Antibody Fv design against biotin carboxyl carrier protein

The target is the biotin carboxyl carrier protein of acetyl-CoA carboxylase from Bacillota, possibly a single domain of it: MGVTHEAPQPAKEGTLVLSPTVGVFYSAPSPDARPFVEVGDQVKKGDTLCIIEAMKLMNEIPAELDGTVAEICVGNGQVVEFNQPLFRIV

The starting binder is an antibody Fv: VH: EVQLVESGGGLVQPGGSLRLSCAASGFTVSDYEIHWVRQAPGKGLEWVASIYSGWGTTYYADSVKGRFTISADTSKNTAYLQMNSLRAEDTAVYYCARYLTGSSSTYKVGFGYWGQGTLVTVSS VL: DIQMTQSPSSLSASVGDRVTITCRASQSIRDDLAWYQQKPGKAPKLLIYSATNLASGVPSRFSGSRSGTDFTLTISSLQPEDFATYYCQQSFYRSMTFTFGQGTKVEIK

The predicted pose of the binder on its target:
């Protein structure tokens, strides 16, 4: 049986954006603002993806590469841990 | 009635400092994004900075990063723009504006309320 | 950095004319665009929010539309009070900049 796979077939292709710290994930720059990104969005290196609130500081998390947001792994207001996946970029 | 009133403009030498105030009434400053927008004489509008003081998040245009600081004092219901290392190109009328907020799942994009502006002149 | 290219930079028209002003964004900004009117010596006034929605108190002769990265403000029948400079402005949070177009001055012939 011929199998023509151009790349490995694990369902989770792309690069994960991980939380740099324990904190609270916010998807927008203020509570009523439109989220920085949605699934399917094209992003460029340096674009803000989210904010992580840690120790009373609001830390912007930028995209480290160009790509498409394939998955948003956490919800707005969710507590996240160090190295927890936040986004998958393909 | 929502109102924004700017003050603190004036004449200042290059390299000098000035603090602008944006006194808000009819709403609580910490519930909304407050922005500063400037307009050089005879020129167009240029966004300068924003704050959402409920979270303390701030953003700046590249032309002012490192020189200007936006802040707010909730007890006075007032936002501020501290301008340091002023240059001739910072000469402008400075407006403060309140961003529209989304209601429900419909996000509104735009500055619905503006102050009257305050003039900053940077000249030797 | 998102650039907003507004055209024309000025135009002359008669009362009753249909006037169209365009802005093009240098990248996709969804519908995160607003239109403002500014008269000399006055603060800007919001006309259109979120690309297509008429702001409160704005006459229905004003309308906004979007096609991809091209945005249009239309005044269906120009009135004497519509003499002003018009600005588009993007509010695309991902870039964290809120860039204005350079403006379009509308003058009566």
């Amino acid at each position: 049986m011929g199998v023509t796979h151009e790349a490995p077939q694990p369902a989770k292709e792309g690069t994960l954006v991980l939380s740099p710290t324990v904190g609270v994930f916010y998807s927008a720059p203020s509570p009523d603002a439109r989220p920085f990104v949605e699934v399917g969005d094209q992003v460029k290196k340096g674009d803000t993806l989210c904010i992580i609130e840690a120790m009373k500081l609001m830390n912007e998390i930028p995209a480290e590469l160009d790509g498409t947001v394939a998955e948003i792994c956490v919800g707005n207001g969710q507590v996240v841990e160090f190295n927890q996946p936040l986004f998958r970029i393909v | 009635e929502v109102q924004l009133v700017e003050s603190g403009g004036g004449l200042v030498q290059p390299g000098g400092s000035l603090r602008l105030s944006c006194a808000a009434s009819g709403f609580t400053v910490s519930d909304y994004e407050i922005h500063w927008v400037r307009q050089a004489p005879g020129k167009g509008l240029e966004w300068v900075a924003s704050i959402y003081s409920g979270w303390g998040t701030t953003y700046y245009a590249d032309s002012v990063k490192g020189r200007f600081t936006i802040s707010a004092d909730t007890s006075k219901n007032t936002a501020y723009l501290q301008m340091n290392s002023l240059r001739a190109e910072d000469t402008a009328v400075y407006y403060c504006a309140r961003y529209l907020t989304g209601s429900s799942s419909t996000y509104k994009v735009g500055f619905g309320y503006w102050g009257q502006g305050t003039l900053v002149t940077v000249s030797s | 950095d998102i650039q907003m290219t507004q055209s024309p930079s000025s135009l002359s028209a008669s009362v009753g004319d249909r006037v169209t002003i365009t802005c093009r964004a240098s990248q996709s900004i969804r519908d995160d665009l607003a239109w403002y009117q500014q008269k000399p010596g006055k603060a800007p006034k919001l006309l259109i929010y979120s690309a297509t929605n008429l702001a409160s108190g704005v006459p229905s002769r004003f309308s906004g539309s979007r096609s991809g990265t091209d945005f249009t403000l239309t005044i269906s029948s120009l009135q004497p009070e519509d003499f002003a400079t018009y600005y588009c402005q993007q509010s695309f949070y991902r870039s964290m900049t809120f860039t204005f177009g350079q403006g379009t001055k509308v003058e009566i012939k």

The site centres on a target loop running from Ala28 to Glu38, with Pro29, Ser30 and Pro31 near one end and Arg34 further along. Around it lie Tyr26, Met58, Thr48 and the acidic Asp41, Asp47 and Glu60. VH covers the proline-rich end and reaches Met58 and Glu60, while VL meets Arg34 and the stretch from Phe36 to Thr48.

Numbering is sequential along each chain and follows no antibody scheme. Binder residues carry VH or VL, and residues without a prefix belong to the target. Each trial makes a swap in the template, the best design so far. All structures and binding outcomes here are computed predictions, not measurements.

1. VH p.Trp55Phe ranks worse than the starting template. In CDR-H2, VH Trp55 spreads its indole over Tyr26, Pro29, Ser30, Pro31 and Met58. The variant cannot be placed reliably, so its contacts are unknown, but a smaller ring probably covers too little of this mostly nonpolar patch. The tryptophan stays.

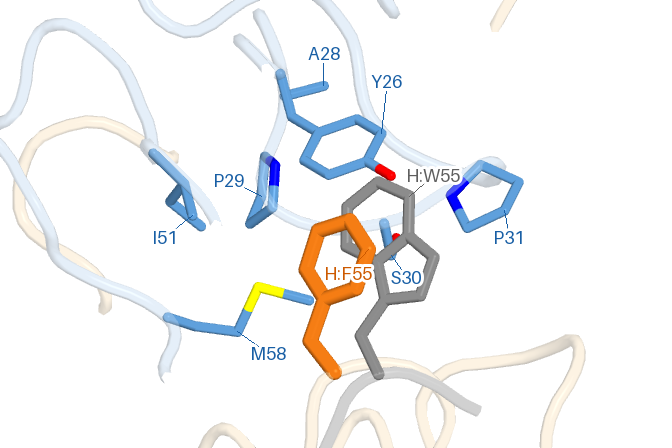
VH p.Trp55Phe beside Tyr26, Pro29, Pro31 and Met58, with the old side chain gray, the new one orange and target residues blue. The close-ups each come from a single predicted structure, whose polar contacts are dashed; only those that persist from model to model count as bonds in the text.

2. VH p.Tyr107Ser scores about level with the template. The tyrosine, in CDR-H3, lies against Ala33, Arg34 and Pro35, whereas serine only grazes Asp32 and Arg34. Losing the ring costs little, which suggests that its packing brings little net benefit. The swap is not kept.

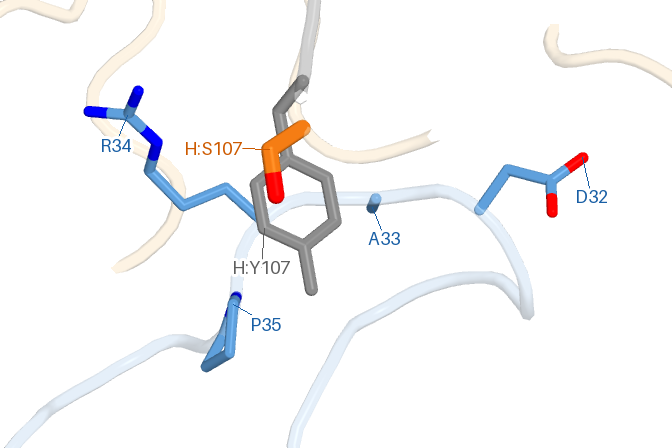
VH p.Tyr107Ser with the target loop from Asp32 to Pro35.

3. With VL p.Arg94Met, the modelled interaction gets far weaker. VL Arg94, in CDR-L3, forms a salt bridge with Asp41, hydrogen bonds to the backbone of Phe36 and Gln42, and rests against Val37, Val43 and Asp47. Its main chain also pairs with that of Thr48. No dependable pose emerges for methionine. A long nonpolar chain may be costly among carboxylates and backbone groups that it cannot satisfy, and the template is unchanged.

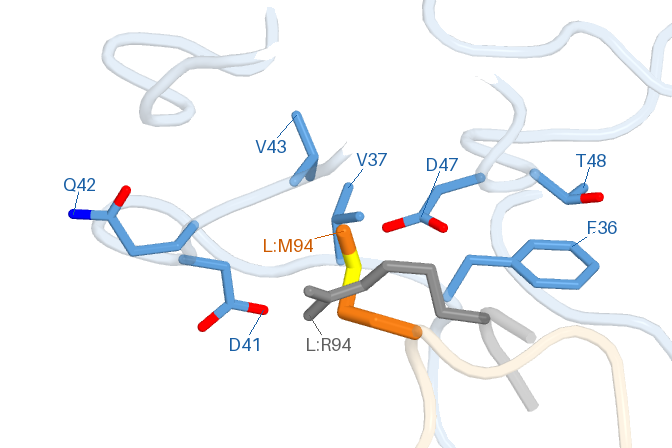
VL p.Arg94Met laid onto the earlier design's pose, near Phe36, Asp41, Gln42 and Asp47.

4. VL p.Arg94Ser ranks about the same as the template. Serine gives up the salt bridge but keeps the main-chain pairing with Thr48, makes a further hydrogen bond to that backbone and touches Asp47. VL Phe92 also comes against Asp41. The positive charge thus looks dispensable when a small polar residue offers other contacts, although arginine remains in the template.

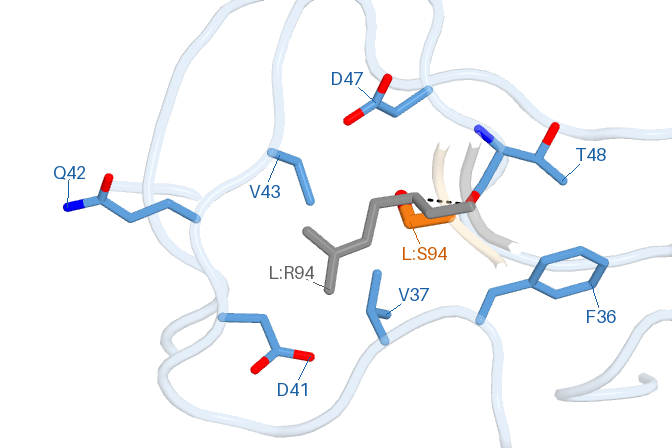
VL p.Arg94Ser among Asp41, Val43, Asp47 and Thr48.

5. VH p.Thr57Ile leaves predicted binding essentially unchanged. The CDR-H2 threonine hydrogen bonds to the Pro29 backbone and touches Met58. Isoleucine makes nonpolar contact with both, and VL Met96 now reaches Thr48. The added packing seems to offset the lost bond, and the swap is not carried forward.

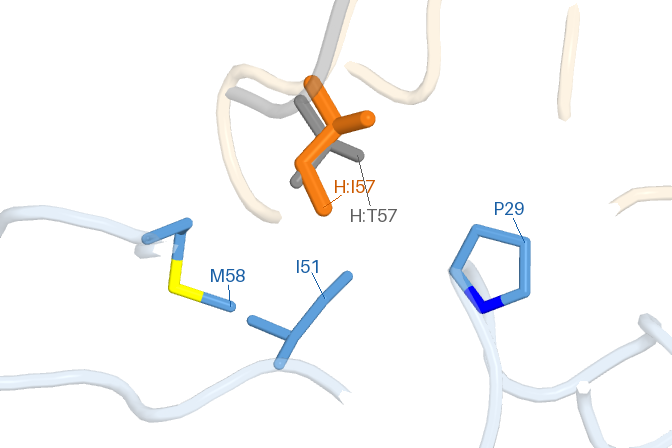
VH p.Thr57Ile next to Pro29, Ile51 and Met58.

6. VL p.Asp31Trp gives a poorer predicted binder. The aspartate, in CDR-L1, forms a salt bridge with Arg34, while the variant's placement is uncertain. Either the lost charge or the added bulk could be responsible, and this trial cannot separate them. The aspartate is retained.

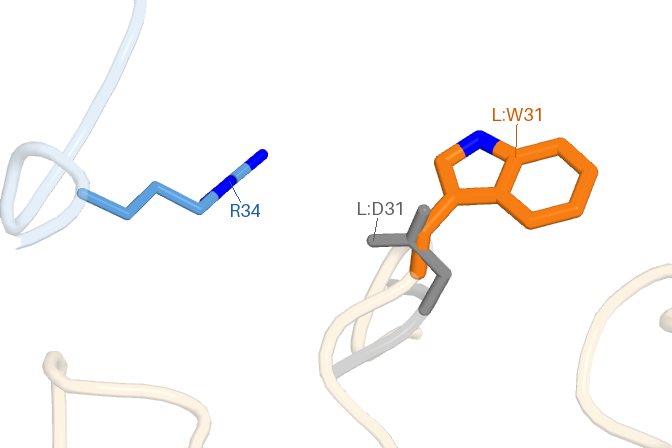
VL p.Asp31Trp beside Arg34.

7. VL p.Tyr93Trp scores below the template and is dropped. The CDR-L3 tyrosine sits against Pro29 and Ala33. Tryptophan loses both and only brushes Arg34 and Phe36, so the larger ring apparently cannot settle into the same place on the loop.

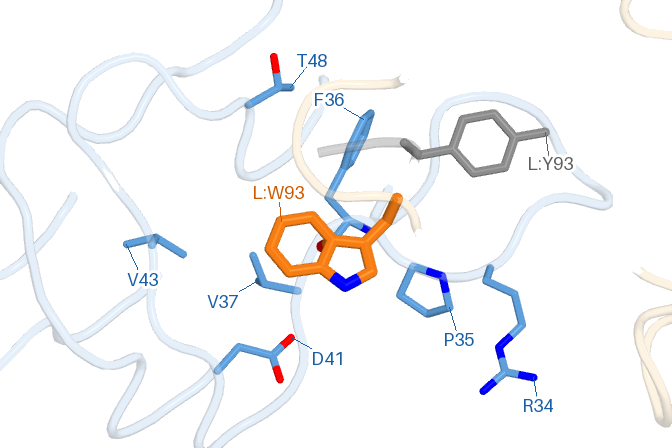
VL p.Tyr93Trp with Arg34, Pro35, Phe36 and nearby target residues.

8. VH p.Trp55Asp is expected to hurt badly. The indole's broad contact with Tyr26, Met58 and the prolines is removed, and no trustworthy pose results. A short carboxylate would cover little of this surface and be costly to bury. Together with the phenylalanine result, this points to a need for a large nonpolar face, which the template keeps.

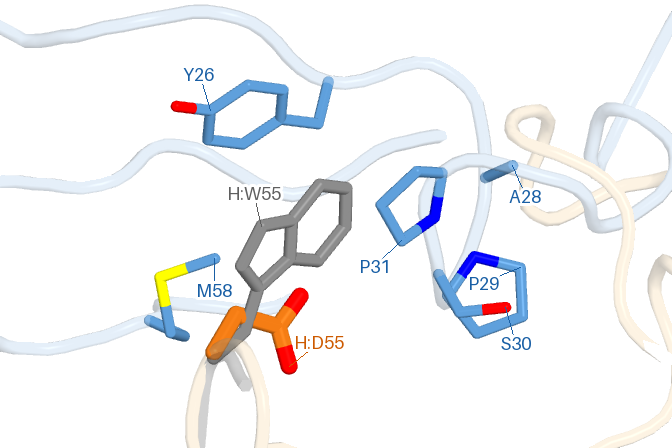
VH p.Trp55Asp laid onto the earlier design's pose, by Tyr26, Pro29, Pro31 and Met58.

9. With VH p.Tyr107Trp, the modelled interaction gets stronger. Tryptophan keeps the contacts with Ala33, Arg34 and Pro35 and extends to Asp32. Elsewhere, VH Gly102 gains a main-chain hydrogen bond with Asp32, VL Arg30 bonds to the Phe36 backbone, and VL Arg94 trades packing against Asp41 for Phe36. The wider ring plausibly seats the loop better against both chains. This becomes the template.

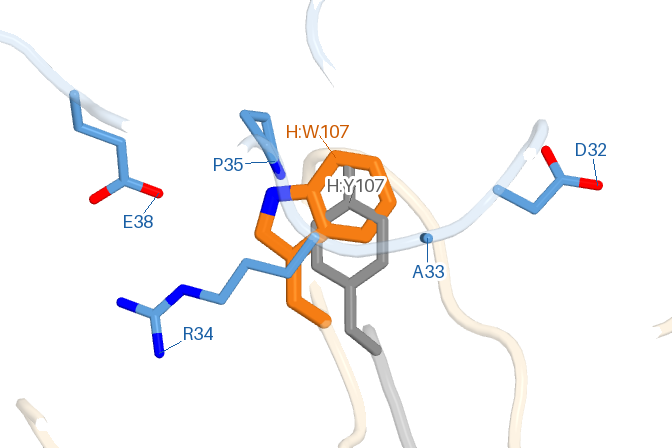
VH p.Tyr107Trp alongside Asp32, Ala33, Arg34, Pro35 and Glu38.

10. VH p.Tyr52Arg ranks far worse than the new template and is discarded. The CDR-H2 tyrosine lies against Ser30 and Pro31, and the arginine variant has no well-defined binding mode. Aromatic faces pack well with proline, and a flexible, charged chain is probably a poor substitute.

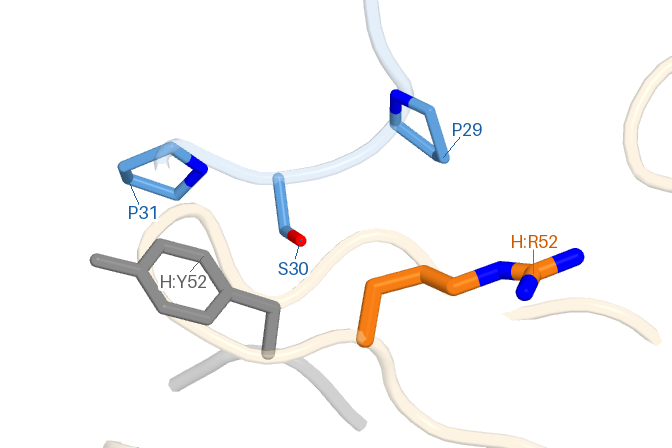
VH p.Tyr52Arg near Pro29, Ser30 and Pro31.

11. VH p.Tyr59Arg makes a poorer predicted binder. This CDR-H2 tyrosine both touches Glu60 and hydrogen bonds to it. Arginine forms a salt bridge instead, but the packing goes, as does the bond between VH Gly102 and Asp32. The new charge pair apparently does not repay those losses, so tyrosine stays.

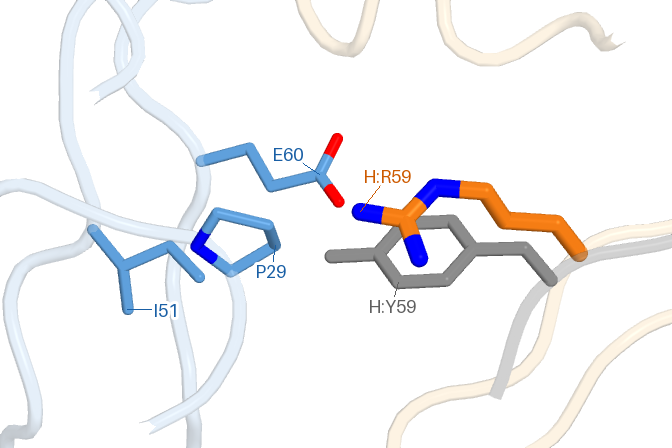
VH p.Tyr59Arg with Pro29, Ile51 and Glu60.

12. VL p.Asp32Glu weakens the modelled interaction. The CDR-L1 aspartate holds a salt bridge with Arg34, whereas glutamate merely lies against it. VL Arg94 regains its packing with Asp41, without rescuing the design. Since the charge is unchanged, the extra methylene likely puts the carboxylate out of position. The swap is set aside.

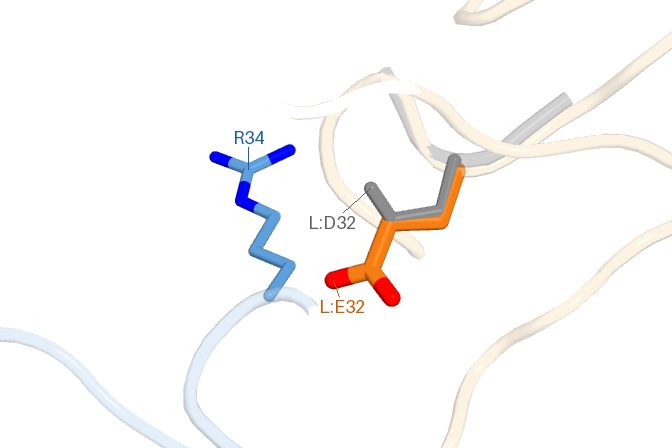
VL p.Asp32Glu next to Arg34.

13. VL p.Tyr93Arg scores on a par with the template. The tyrosine by now touches Pro29, Ala33 and Phe36. Arginine keeps Pro29 and Phe36, and VL Met96 also picks up Pro29. Its flexible chain seems able to stand in for the ring where the bulkier tryptophan does not. The template keeps tyrosine.

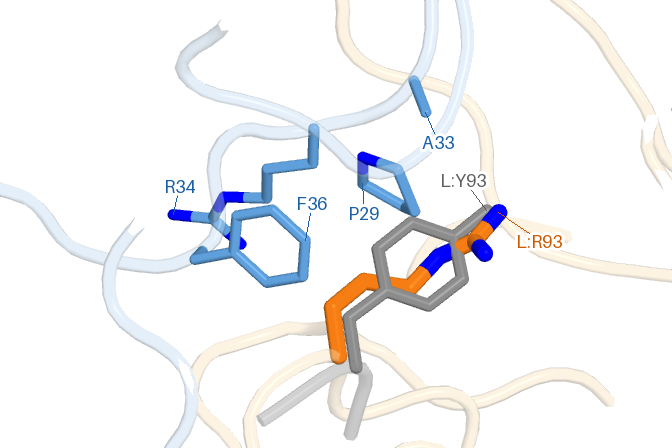
VL p.Tyr93Arg among Pro29, Ala33, Arg34 and Phe36.

14. VL p.Phe92Leu ranks better and is carried forward. Neither residue at this CDR-L3 position contacts the target consistently. Around it, VL Gln27 reaches Lys44, VH Thr57 regains its bond to the Pro29 backbone, and VL Arg94 shifts its packing from Val37 to Asp41, while VH Trp107 loses Asp32. The benefit is presumably indirect, perhaps through how the VL loops settle.

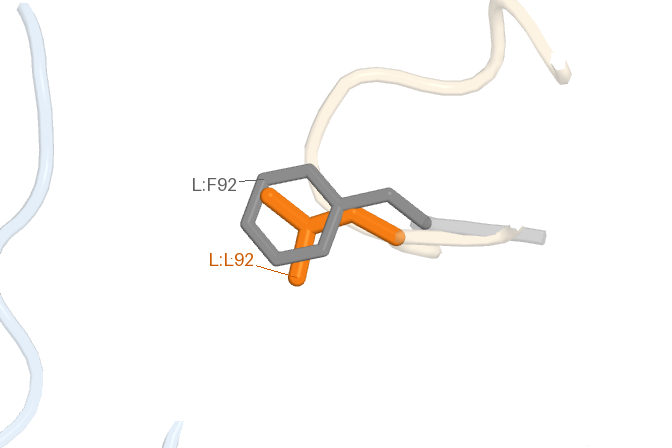
VL p.Phe92Leu, with no target residue close enough to draw.

15. VL p.Met96Asn is expected to help, and it joins the template. The CDR-L3 methionine has no persistent target contact, while asparagine hydrogen bonds to Thr48. VH Glu33 loses its packing against Ser30. The likely gain is that a short amide finds a polar partner where the longer, nonpolar chain has none.

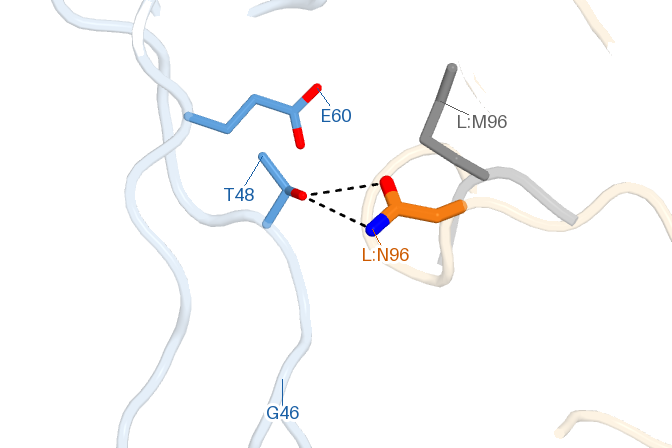
VL p.Met96Asn near Gly46, Thr48 and Glu60.

16. VH p.Tyr99Asn scores above the template and is adopted. The position lies at the base of CDR-H3, and neither side chain makes lasting contact with the target. The contacts do not explain this result.

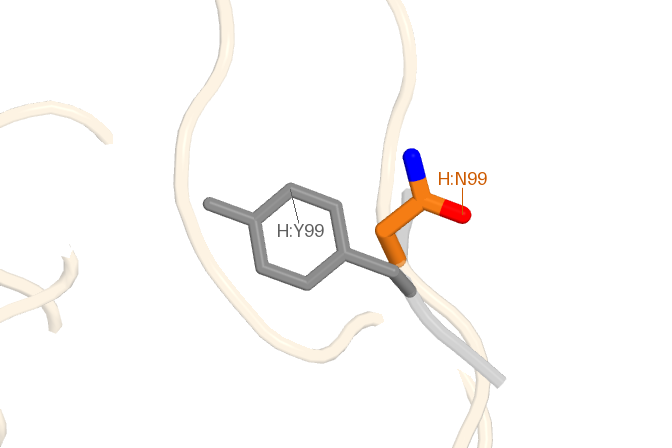
VH p.Tyr99Asn, with no target residue within drawing distance.

The best design carries VH p.Tyr99Asn + p.Tyr107Trp and VL p.Phe92Leu + p.Met96Asn. It ranks far better than the start, and its interface is predicted with confidence.

Its sequence is: VH: EVQLVESGGGLVQPGGSLRLSCAASGFTVSDYEIHWVRQAPGKGLEWVASIYSGWGTTYYADSVKGRFTISADTSKNTAYLQMNSLRAEDTAVYYCARNLTGSSSTWKVGFGYWGQGTLVTVSS VL: DIQMTQSPSSLSASVGDRVTITCRASQSIRDDLAWYQQKPGKAPKLLIYSATNLASGVPSRFSGSRSGTDFTLTISSLQPEDFATYYCQQSLYRSNTFTFGQGTKVEIK

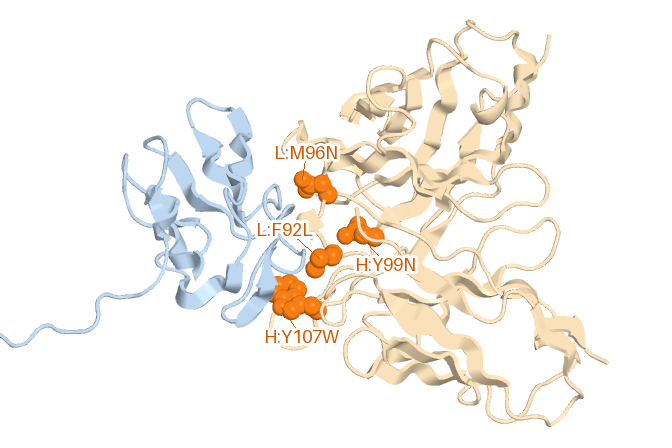
The whole final complex, with the target pale blue, the binder pale orange and the side chains that differ from the start as orange spheres.

The predictions favor aromatic cover over the target's proline-rich loop. That means tryptophan at VH 55 across Tyr26, Pro29, Pro31, Ile51 and Met58, tyrosine at VH 52 against Ser30 and Pro31, and tryptophan at VH 107 along Ala33 to Pro35. VL 93 accepts tyrosine or arginine, both of which reach Pro29.

Around this core, they favor well-placed polar groups: VL Asp32 for Arg34, VH Tyr59 for Glu60 and VL Asn96 for Thr48. VL 94 suits a hydrogen-bonding side chain, either arginine, which pairs with Asp41 and Asp47 in the final model, or serine. VH Glu33 bonds to Ser30 and VL Arg30 pairs with Asp41, though no swap tests either. Away from direct contact, leucine is preferred at VL 92 and asparagine at VH 99.

The predictions most strongly disfavor aspartate at VH 55, arginine at VH 52 and methionine at VL 94. They also count against tryptophan at VL 31 or VL 93, and against swaps that look reasonable on paper: a smaller aromatic at VH 55, a longer acid at VL 32, and an arginine facing Glu60 at VH 59.